A binder for this site on a Pseudomonas DUF4123 domain-containing protein has to satisfy several kinds of chemistry at once. A strand offers backbone hydrogen bonds and aromatic side chains, the neighbouring helices and loops carry nonpolar patches, and charged groups lie among them.

The target sequence is: MTTLPNSQGFLLIDGARFDDALKWLPKNYPGHRFMPLLQATPYAPIAEAGPILLDALSDSTARNDWLQGDANLNDAVWLQTQKPMVEIFKLLQRRTRIYSPDRQEYWLRLADGLPLRQAWLSGASWPAGFWFGIESVWLRHEGKVQLAWTNNFPDLDSAPADTGIDAQIVLDWPLLQALATDTDTPQEAV

The starting minibinder, 65 residues long, is: MKVRLARRNIDGRPARIYVLEDDDGTVTLYVPDLTSALFLRADADDDDDEIVDAVEAAIDAIRRR

Co-folded model of the target and the binder:
Amino acid sequence: MTTLPNSQGFLLIDGARFDDALKWLPKNYPGHRFMPLLQATPYAPIAEAGPILLDALSDSTARNDWLQGDANLNDAVWLQTQKPMVEIFKLLQRRTRIYSPDRQEYWLRLADGLPLRQAWLSGASWPAGFWFGIESVWLRHEGKVQLAWTNNFPDLDSAPADTGIDAQIVLDWPLLQALATDTDTPQEAV
Amino acid sequence: MKVRLARRNIDGRPARIYVLEDDDGTVTLYVPDLTSALFLRADADDDDDEIVDAVEAAIDAIRRR
Repeated sequence: MTTLPNSQGFLLIDGARFDDALKWLPKNYPGHRFMPLLQATPYAPIAEAGPILLDALSDSTARNDWLQGDANLNDAVWLQTQKPMVEIFKLLQRRTRIYSPDRQEYWLRLADGLPLRQAWLSGASWPAGFWFGIESVWLRHEGKVQLAWTNNFPDLDSAPADTGIDAQIVLDWPLLQALATDTDTPQEAV
Repeated sequence: MKVRLARRNIDGRPARIYVLEDDDGTVTLYVPDLTSALFLRADADDDDDEIVDAVEAAIDAIRRR
């Protein structure tokens, strides 16, 4: 039985996939609210190329397009949650920058379904509390929407300080390597 | 924050490298075209060749673990 995410949640969209995501989204989804995660940070000048949180209410055009396999949304990420958009926005800002175990700081491409799919298929694990505020994470794979991760630690927040975009979370090497896997053809049919 | 865009090949593929300099002179790099985790820090106060080397070194550091 194929299950689908419930209608309460948000899409994450990688702005880097578009020539100008901040013009494309209101043109193609004018009834949808969106919040670029880097806006209202020192990194606002690159917000168009970063992760963008999009509300995709029940029966909305964006949700239906994603469910049906729209090419522009194929690598979007669905976050199933009961929390309001502004709260998810703040929680995700605290997850856009992370540490490796040797304390090097990286940008995490949180809205890019390709590296996330690679991590999911490799069996890599997120630290407990990484998905605080989120019930489950869903990705497209092989032409269908699939459950990638369930939050088994709903009360744990791995980034509890409300410091905006500053990194707080250490990701282990197996996860980082899965996210960084070098592939020549991200959209290959296999 | 000052932002400039360098367009260079990384691992033989074209990539956008956003070079981000904050007010204290700290430089970070944002590379949205890679399928990998993005790189945040480079101590590159120099040219684009050193920036490319820093990106490639950071990718290699993760991949070799």

All structures and outcomes here come from comparing predicted complexes, and none is measured. Each trial is judged against the template, meaning the best design so far. Substitutions are always in the binder, and any residue numbered above 65 is the target's.

At the start, binder Tyr18 and Tyr30 cover target Ile46 and Ala49, binder Leu38 pairs its backbone with Trp107, and the binder's helix ends against Trp173, Leu176 and Gln177.

Trial 1 changes serine 36 to arginine, leucine 38 to isoleucine and phenylalanine 39 to tyrosine, and ranks lower. Arg36 gains a hydrogen bond to the backbone of target Ala180, and Tyr39 reaches Trp107. However, position 38 loses its backbone pairing with Trp107, which may outweigh both gains.

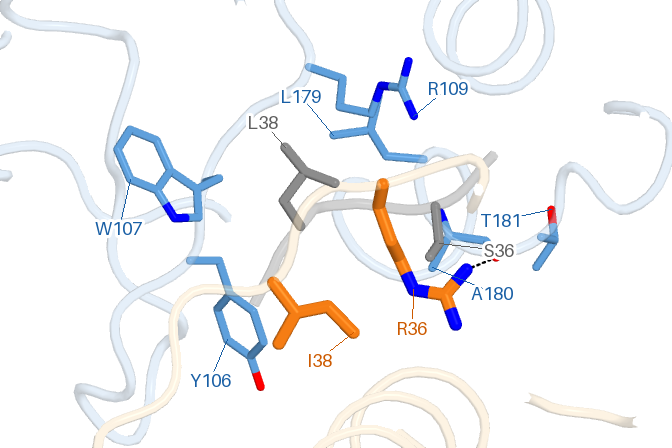
Serine 36 to arginine and leucine 38 to isoleucine near target Trp107 and Ala180, with old side chains gray, new ones orange and target residues blue. In every panel, a dashed line is a polar contact in that particular model; only those that persist from model to model count as bonds in the text.

Trial 2, with threonine 28 to tyrosine, alanine 37 to arginine and arginine 65 to valine, ranks far lower. Tyr28 finds no lasting partner, and Arg37 only grazes target Trp107 and the similarly charged Arg109. Val65 stays against Trp173 but cannot keep the salt bridge to Asp102, so the bulk added elsewhere seems to bring nothing in compensation.

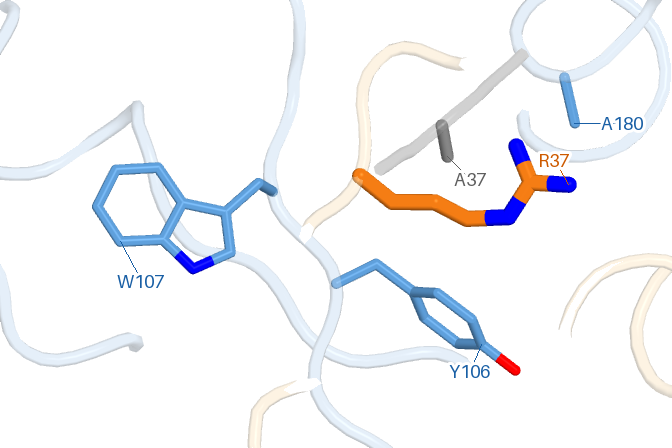
Alanine 37 to arginine near target Tyr106, Trp107 and Ala180, with the old binder laid onto the new pose.

In trial 3, leucine 20 to tyrosine, arginine 41 to isoleucine and arginine 64 to leucine give a design that ranks far lower. Binder Leu20 touches target Tyr43 and Ile46, whereas the larger tyrosine keeps only Tyr43. Ile41 puts a nonpolar group against charged Arg97 and Glu105. Either could be costly, though the contacts do not explain so large a drop.

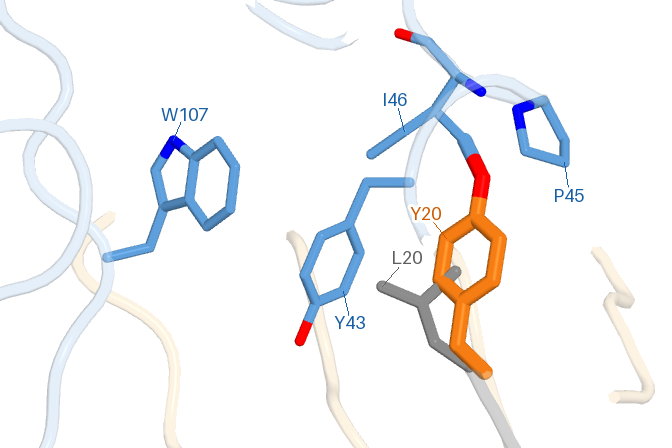
Leucine 20 to tyrosine beside target Tyr43, Pro45 and Ile46.

Trial 4 combines serine 36 to glycine, alanine 37 to valine and leucine 40 to valine, and ranks far higher. Where serine made only glancing contact, Gly36 forms backbone hydrogen bonds with target Arg109 and Leu179, perhaps because glycine allows a turn that other residues resist. Val37 settles among Leu108, Leu176, Leu179 and Ala180, a hydrophobic pocket that alanine did not engage. Val40 gives up leucine's contacts, so the first two substitutions are the likelier contributors, although neither is isolated. All three enter the template.

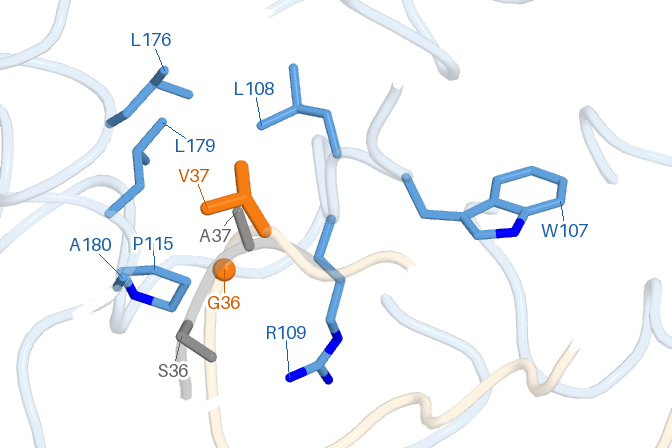
Serine 36 to glycine and alanine 37 to valine among target Leu108, Arg109, Leu176 and Leu179.

With threonine 35 to proline, leucine 38 to threonine and isoleucine 62 to valine, trial 5 ranks lower. Pro35 rests on target Ala180 but loses threonine's backbone hydrogen bond to Arg109, and binder Val37 slips off Leu179. Thr38 preserves the strand pairing and Val62 still meets Tyr106, so a disturbed loop is one possible cause.

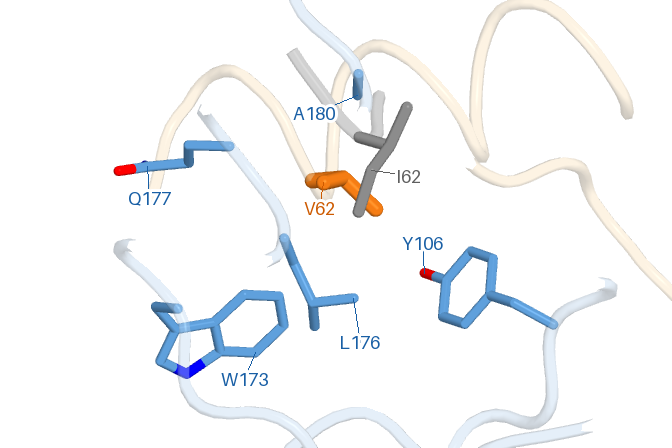
Isoleucine 62 to valine near target Tyr106, Leu176 and Gln177.

Trial 6 takes arginine 16 to asparagine, proline 32 to glutamate and leucine 38 to isoleucine, and the design ranks far lower. Binder Arg16 donates hydrogen bonds to the backbone of target Ala16 and Phe18, and the shorter asparagine loses them. Glu32 still touches target Ala16 but drops proline's backbone bond to Arg109. Ile38 keeps the Trp107 pairing this time, which points toward the other two substitutions.

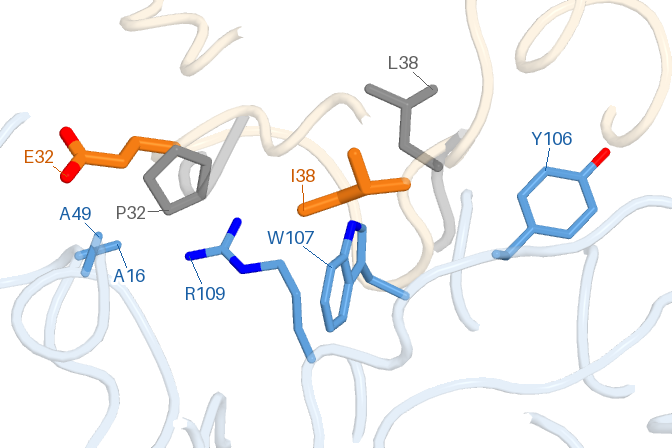
Proline 32 to glutamate and leucine 38 to isoleucine with target Ala16, Trp107 and Arg109.

Leucine 38 to threonine, phenylalanine 39 to isoleucine and alanine 61 to arginine make up trial 7, which ranks higher. Arg61 forms a salt bridge with target Asp102 from a position that previously had no partner. Thr38 keeps the Trp107 pairing, while Ile39 only skims the strand that phenylalanine leaned on. The new charge pair may help, as may the strand preference of these beta-branched residues. All three join the template, in which binder Val40 now lies against Arg97, Tyr106 and Trp107 and pairs its backbone with Glu105.

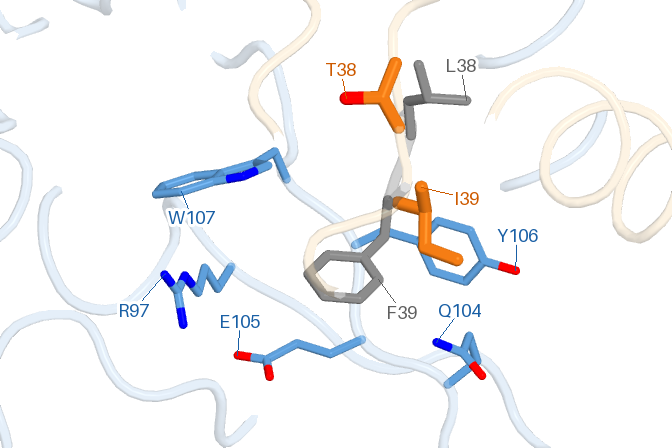
Phenylalanine 39 to isoleucine and leucine 38 to threonine along target Glu105, Tyr106 and Trp107.

Trial 8 changes aspartate 60 to glutamate, isoleucine 62 to valine and arginine 65 to histidine, and ranks about level, leaving the template unchanged. Position 60 stays out of contact, and Val62 releases target Gln177 but holds Tyr106, Leu176 and Ala180. His65 keeps Trp173 and loses the Asp102 salt bridge, possibly tolerable because binder Arg61 also serves that charge.

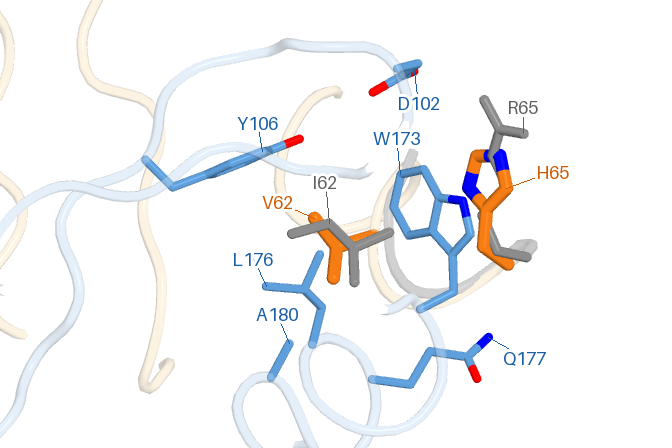
Isoleucine 62 to valine and arginine 65 to histidine near target Asp102, Tyr106 and Trp173.

Threonine 35 to proline, alanine 58 to serine and arginine 65 to histidine leave the rank essentially unchanged in trial 9, and are not kept. Pro35 trades the backbone bond to target Arg109 for contact with Ala180, Thr181 and Asp182, which may offset the loss. Ser58 hardly reaches Tyr106, and His65 again stays on Trp173.

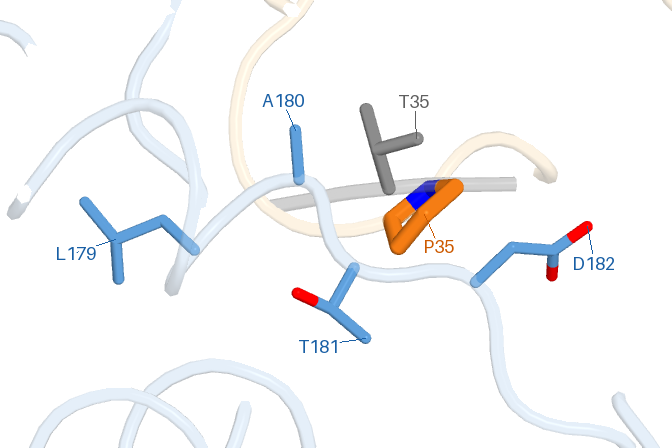
Threonine 35 to proline beside target Ala180, Thr181 and Asp182.

Trial 10 brings threonine 38 to tyrosine, valine 40 to leucine and isoleucine 62 to valine, and ranks far lower. Tyr38 adds a hydrogen bond to target Arg109, but Leu40 loses valine's hold on the strand, including the Glu105 pairing. The salt bridge from binder Arg61 also disappears. Since Val62 is tolerated in trial 8, the larger residues at 38 and 40 are the main suspects.

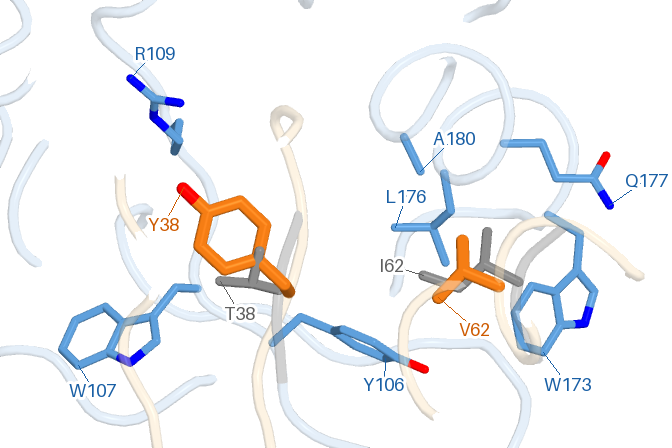
Isoleucine 62 to valine and threonine 38 to tyrosine with target Tyr106, Trp107, Arg109 and Leu176.

In trial 11, the substitutions are threonine 35 to proline, threonine 38 to tyrosine and isoleucine 39 to phenylalanine, and the result ranks far lower. Tyr38 lies against target Trp107 and Arg109, while Phe39 makes little contact. Binder Thr28 leaves target Tyr43, and binder Val40 leaves Arg97. Both designs containing Tyr38 fall sharply, suggesting that its ring unsettles the surrounding fit despite adding contacts.

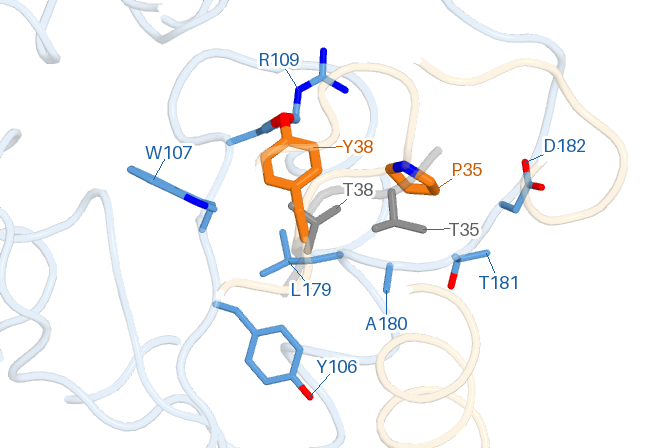
Threonine 35 to proline and threonine 38 to tyrosine near target Trp107, Arg109 and Ala180.

Trial 12, with valine 37 to tryptophan, alanine 58 to lysine and arginine 65 to glutamate, ranks lower. Trp37 hydrogen bonds to the backbone of target Leu176 but exchanges Leu108 for Tyr106, as though too large to sit where valine does. Lys58 gains a bond to Gln104, while Glu65 forfeits the Asp102 salt bridge and binder Val40 loses its backbone pairing.

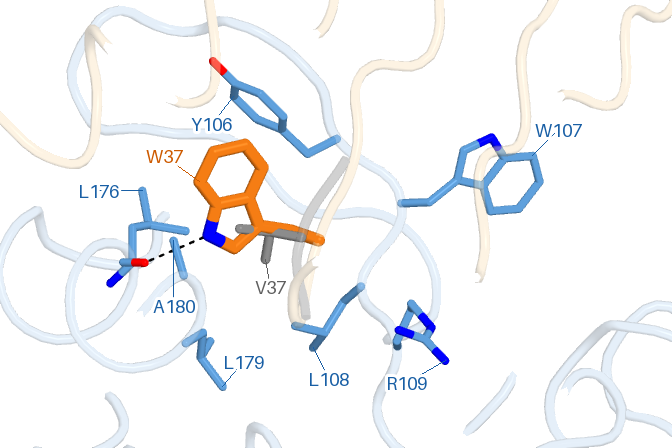
Valine 37 to tryptophan among target Tyr106, Leu108, Leu176 and Leu179.

After valine 37 to leucine, isoleucine 39 to histidine and arginine 41 to glutamate, trial 13 ranks far lower. Leu37 keeps most of the pocket but swaps target Ala180 for Tyr106, and His39 remains at the fringe. Glu41 brings a negative charge close to Glu105, so repulsion plausibly adds to an altered fit.

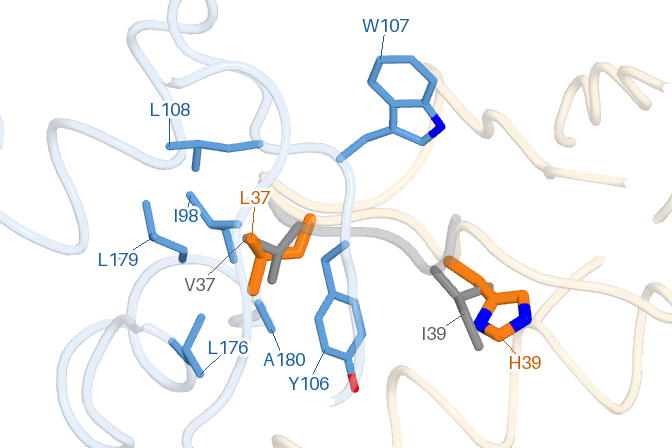
Valine 37 to leucine and isoleucine 39 to histidine with target Tyr106, Leu108 and Ala180.

Trial 14 changes tyrosine 30 to threonine, leucine 34 to tyrosine and threonine 35 to glutamine, and ranks far lower. Binder Tyr30 spans target Ile46, Ala49, Gly50 and Trp107 and hydrogen bonds to the Ala49 backbone. Of these, threonine reaches only Ile46 and Trp107. Gln35 also loses the backbone bond to Arg109, and Tyr34 adds little in return.

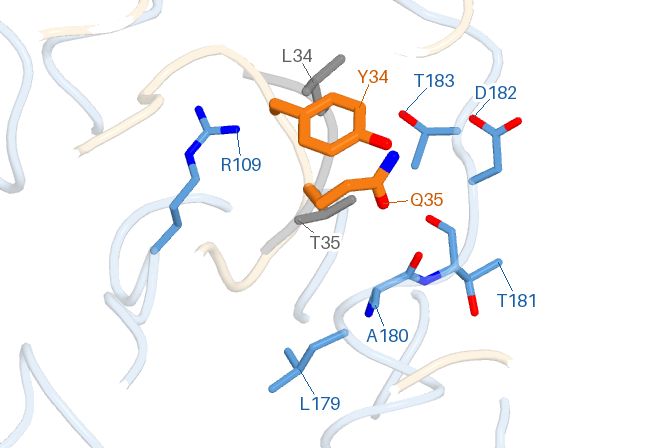
Threonine 35 to glutamine and leucine 34 to tyrosine near target Arg109, Ala180 and Asp182.

Tyrosine 30 to asparagine, valine 40 to tyrosine and arginine 65 to histidine together rank far lower in trial 15. Asn30 loses target Ala49 and Gly50, just as threonine does. Tyr40 retains valine's contacts and adds hydrogen bonds to target Tyr43 and Arg97, and His65 is tolerated in earlier trials. Removing the ring at position 30 is therefore the likeliest cause.

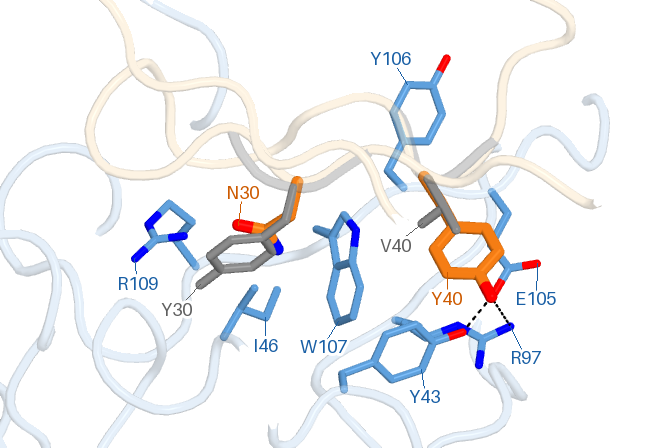
Valine 40 to tyrosine and tyrosine 30 to asparagine with target Tyr43, Ile46, Arg97 and Trp107.

Trial 16 combines glycine 36 to aspartate, valine 37 to methionine and threonine 38 to methionine, and ranks far lower. Asp36 loses the backbone bonds to target Arg109 and Leu179. Met37 keeps Leu108 but leaves Leu176, Leu179 and Ala180, and Met38 no longer pairs with Trp107. The whole segment appears to lose its seating, so no single substitution can be blamed.

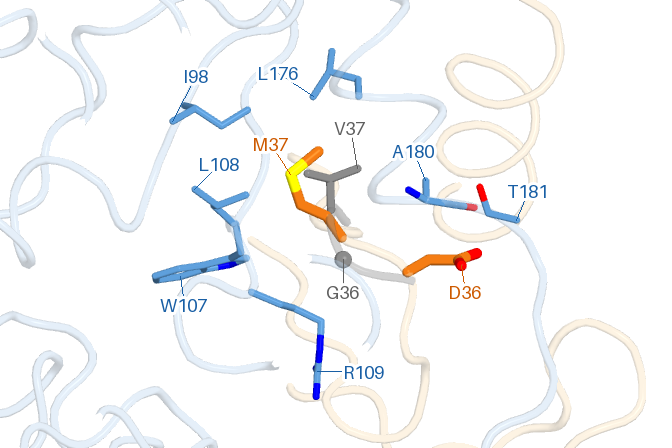
Valine 37 to methionine and glycine 36 to aspartate near target Leu108, Arg109 and Ala180.

With lysine 2 to glutamate, arginine 64 to serine and arginine 65 to histidine, trial 17 ranks about the same, and the template stands. Positions 2 and 64 have little or no contact before or after. His65 gives up target Asp102 but retains Trp173 and the backbone bond to Gln177.

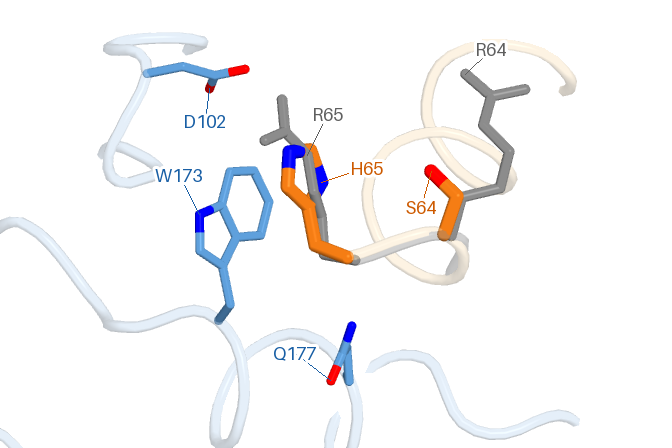
Arginine 65 to histidine and arginine 64 to serine beside target Asp102, Trp173 and Gln177.

The best design overall is the one from trial 7, which also carries the substitutions of trial 4. It ranks far higher than the start, and its interface is predicted with confidence.

Its sequence is: MKVRLARRNIDGRPARIYVLEDDDGTVTLYVPDLTGVTIVRADADDDDDEIVDAVEAAIDRIRRR

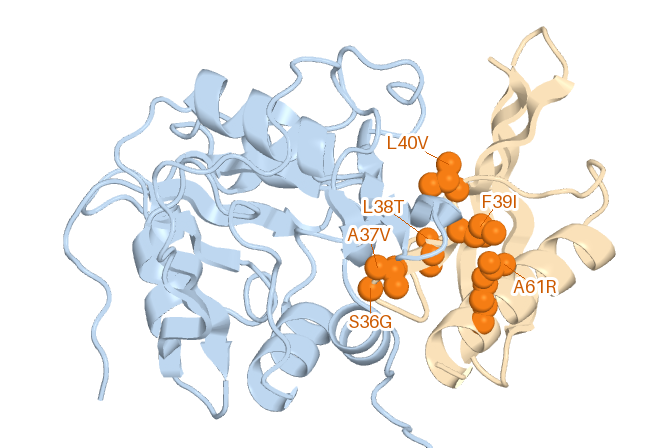
The whole final complex, with the target pale blue, the binder pale orange and side chains that differ from the start as orange spheres.

The predictions favor a binder that lays its backbone along the target's Glu105 to Arg109 stretch using compact side chains: glycine at 36, valine at 37 in the pocket of Leu108, Leu176, Leu179 and Ala180, threonine at 38 and valine at 40. On one flank, they favor tyrosine at 30 over target Ile46, Ala49 and Gly50, probably supported by binder Arg16, Leu20 and Pro32. On the other, they favor a branched nonpolar residue at 62 against Tyr106 and Leu176, and an arginine within reach of Asp102. With binder Arg61 present, histidine serves at 65, and positions 2, 60 and 64 accept the changes tried.

Because the substitutions come in groups, the cautions are inferences. The predictions argue against replacing Gly36, going larger than valine at 37, putting tyrosine at 38, shrinking Tyr30 or placing an acid at 41 beside Glu105. Extra side-chain contacts seldom appear to repay the loss of backbone pairing on this target.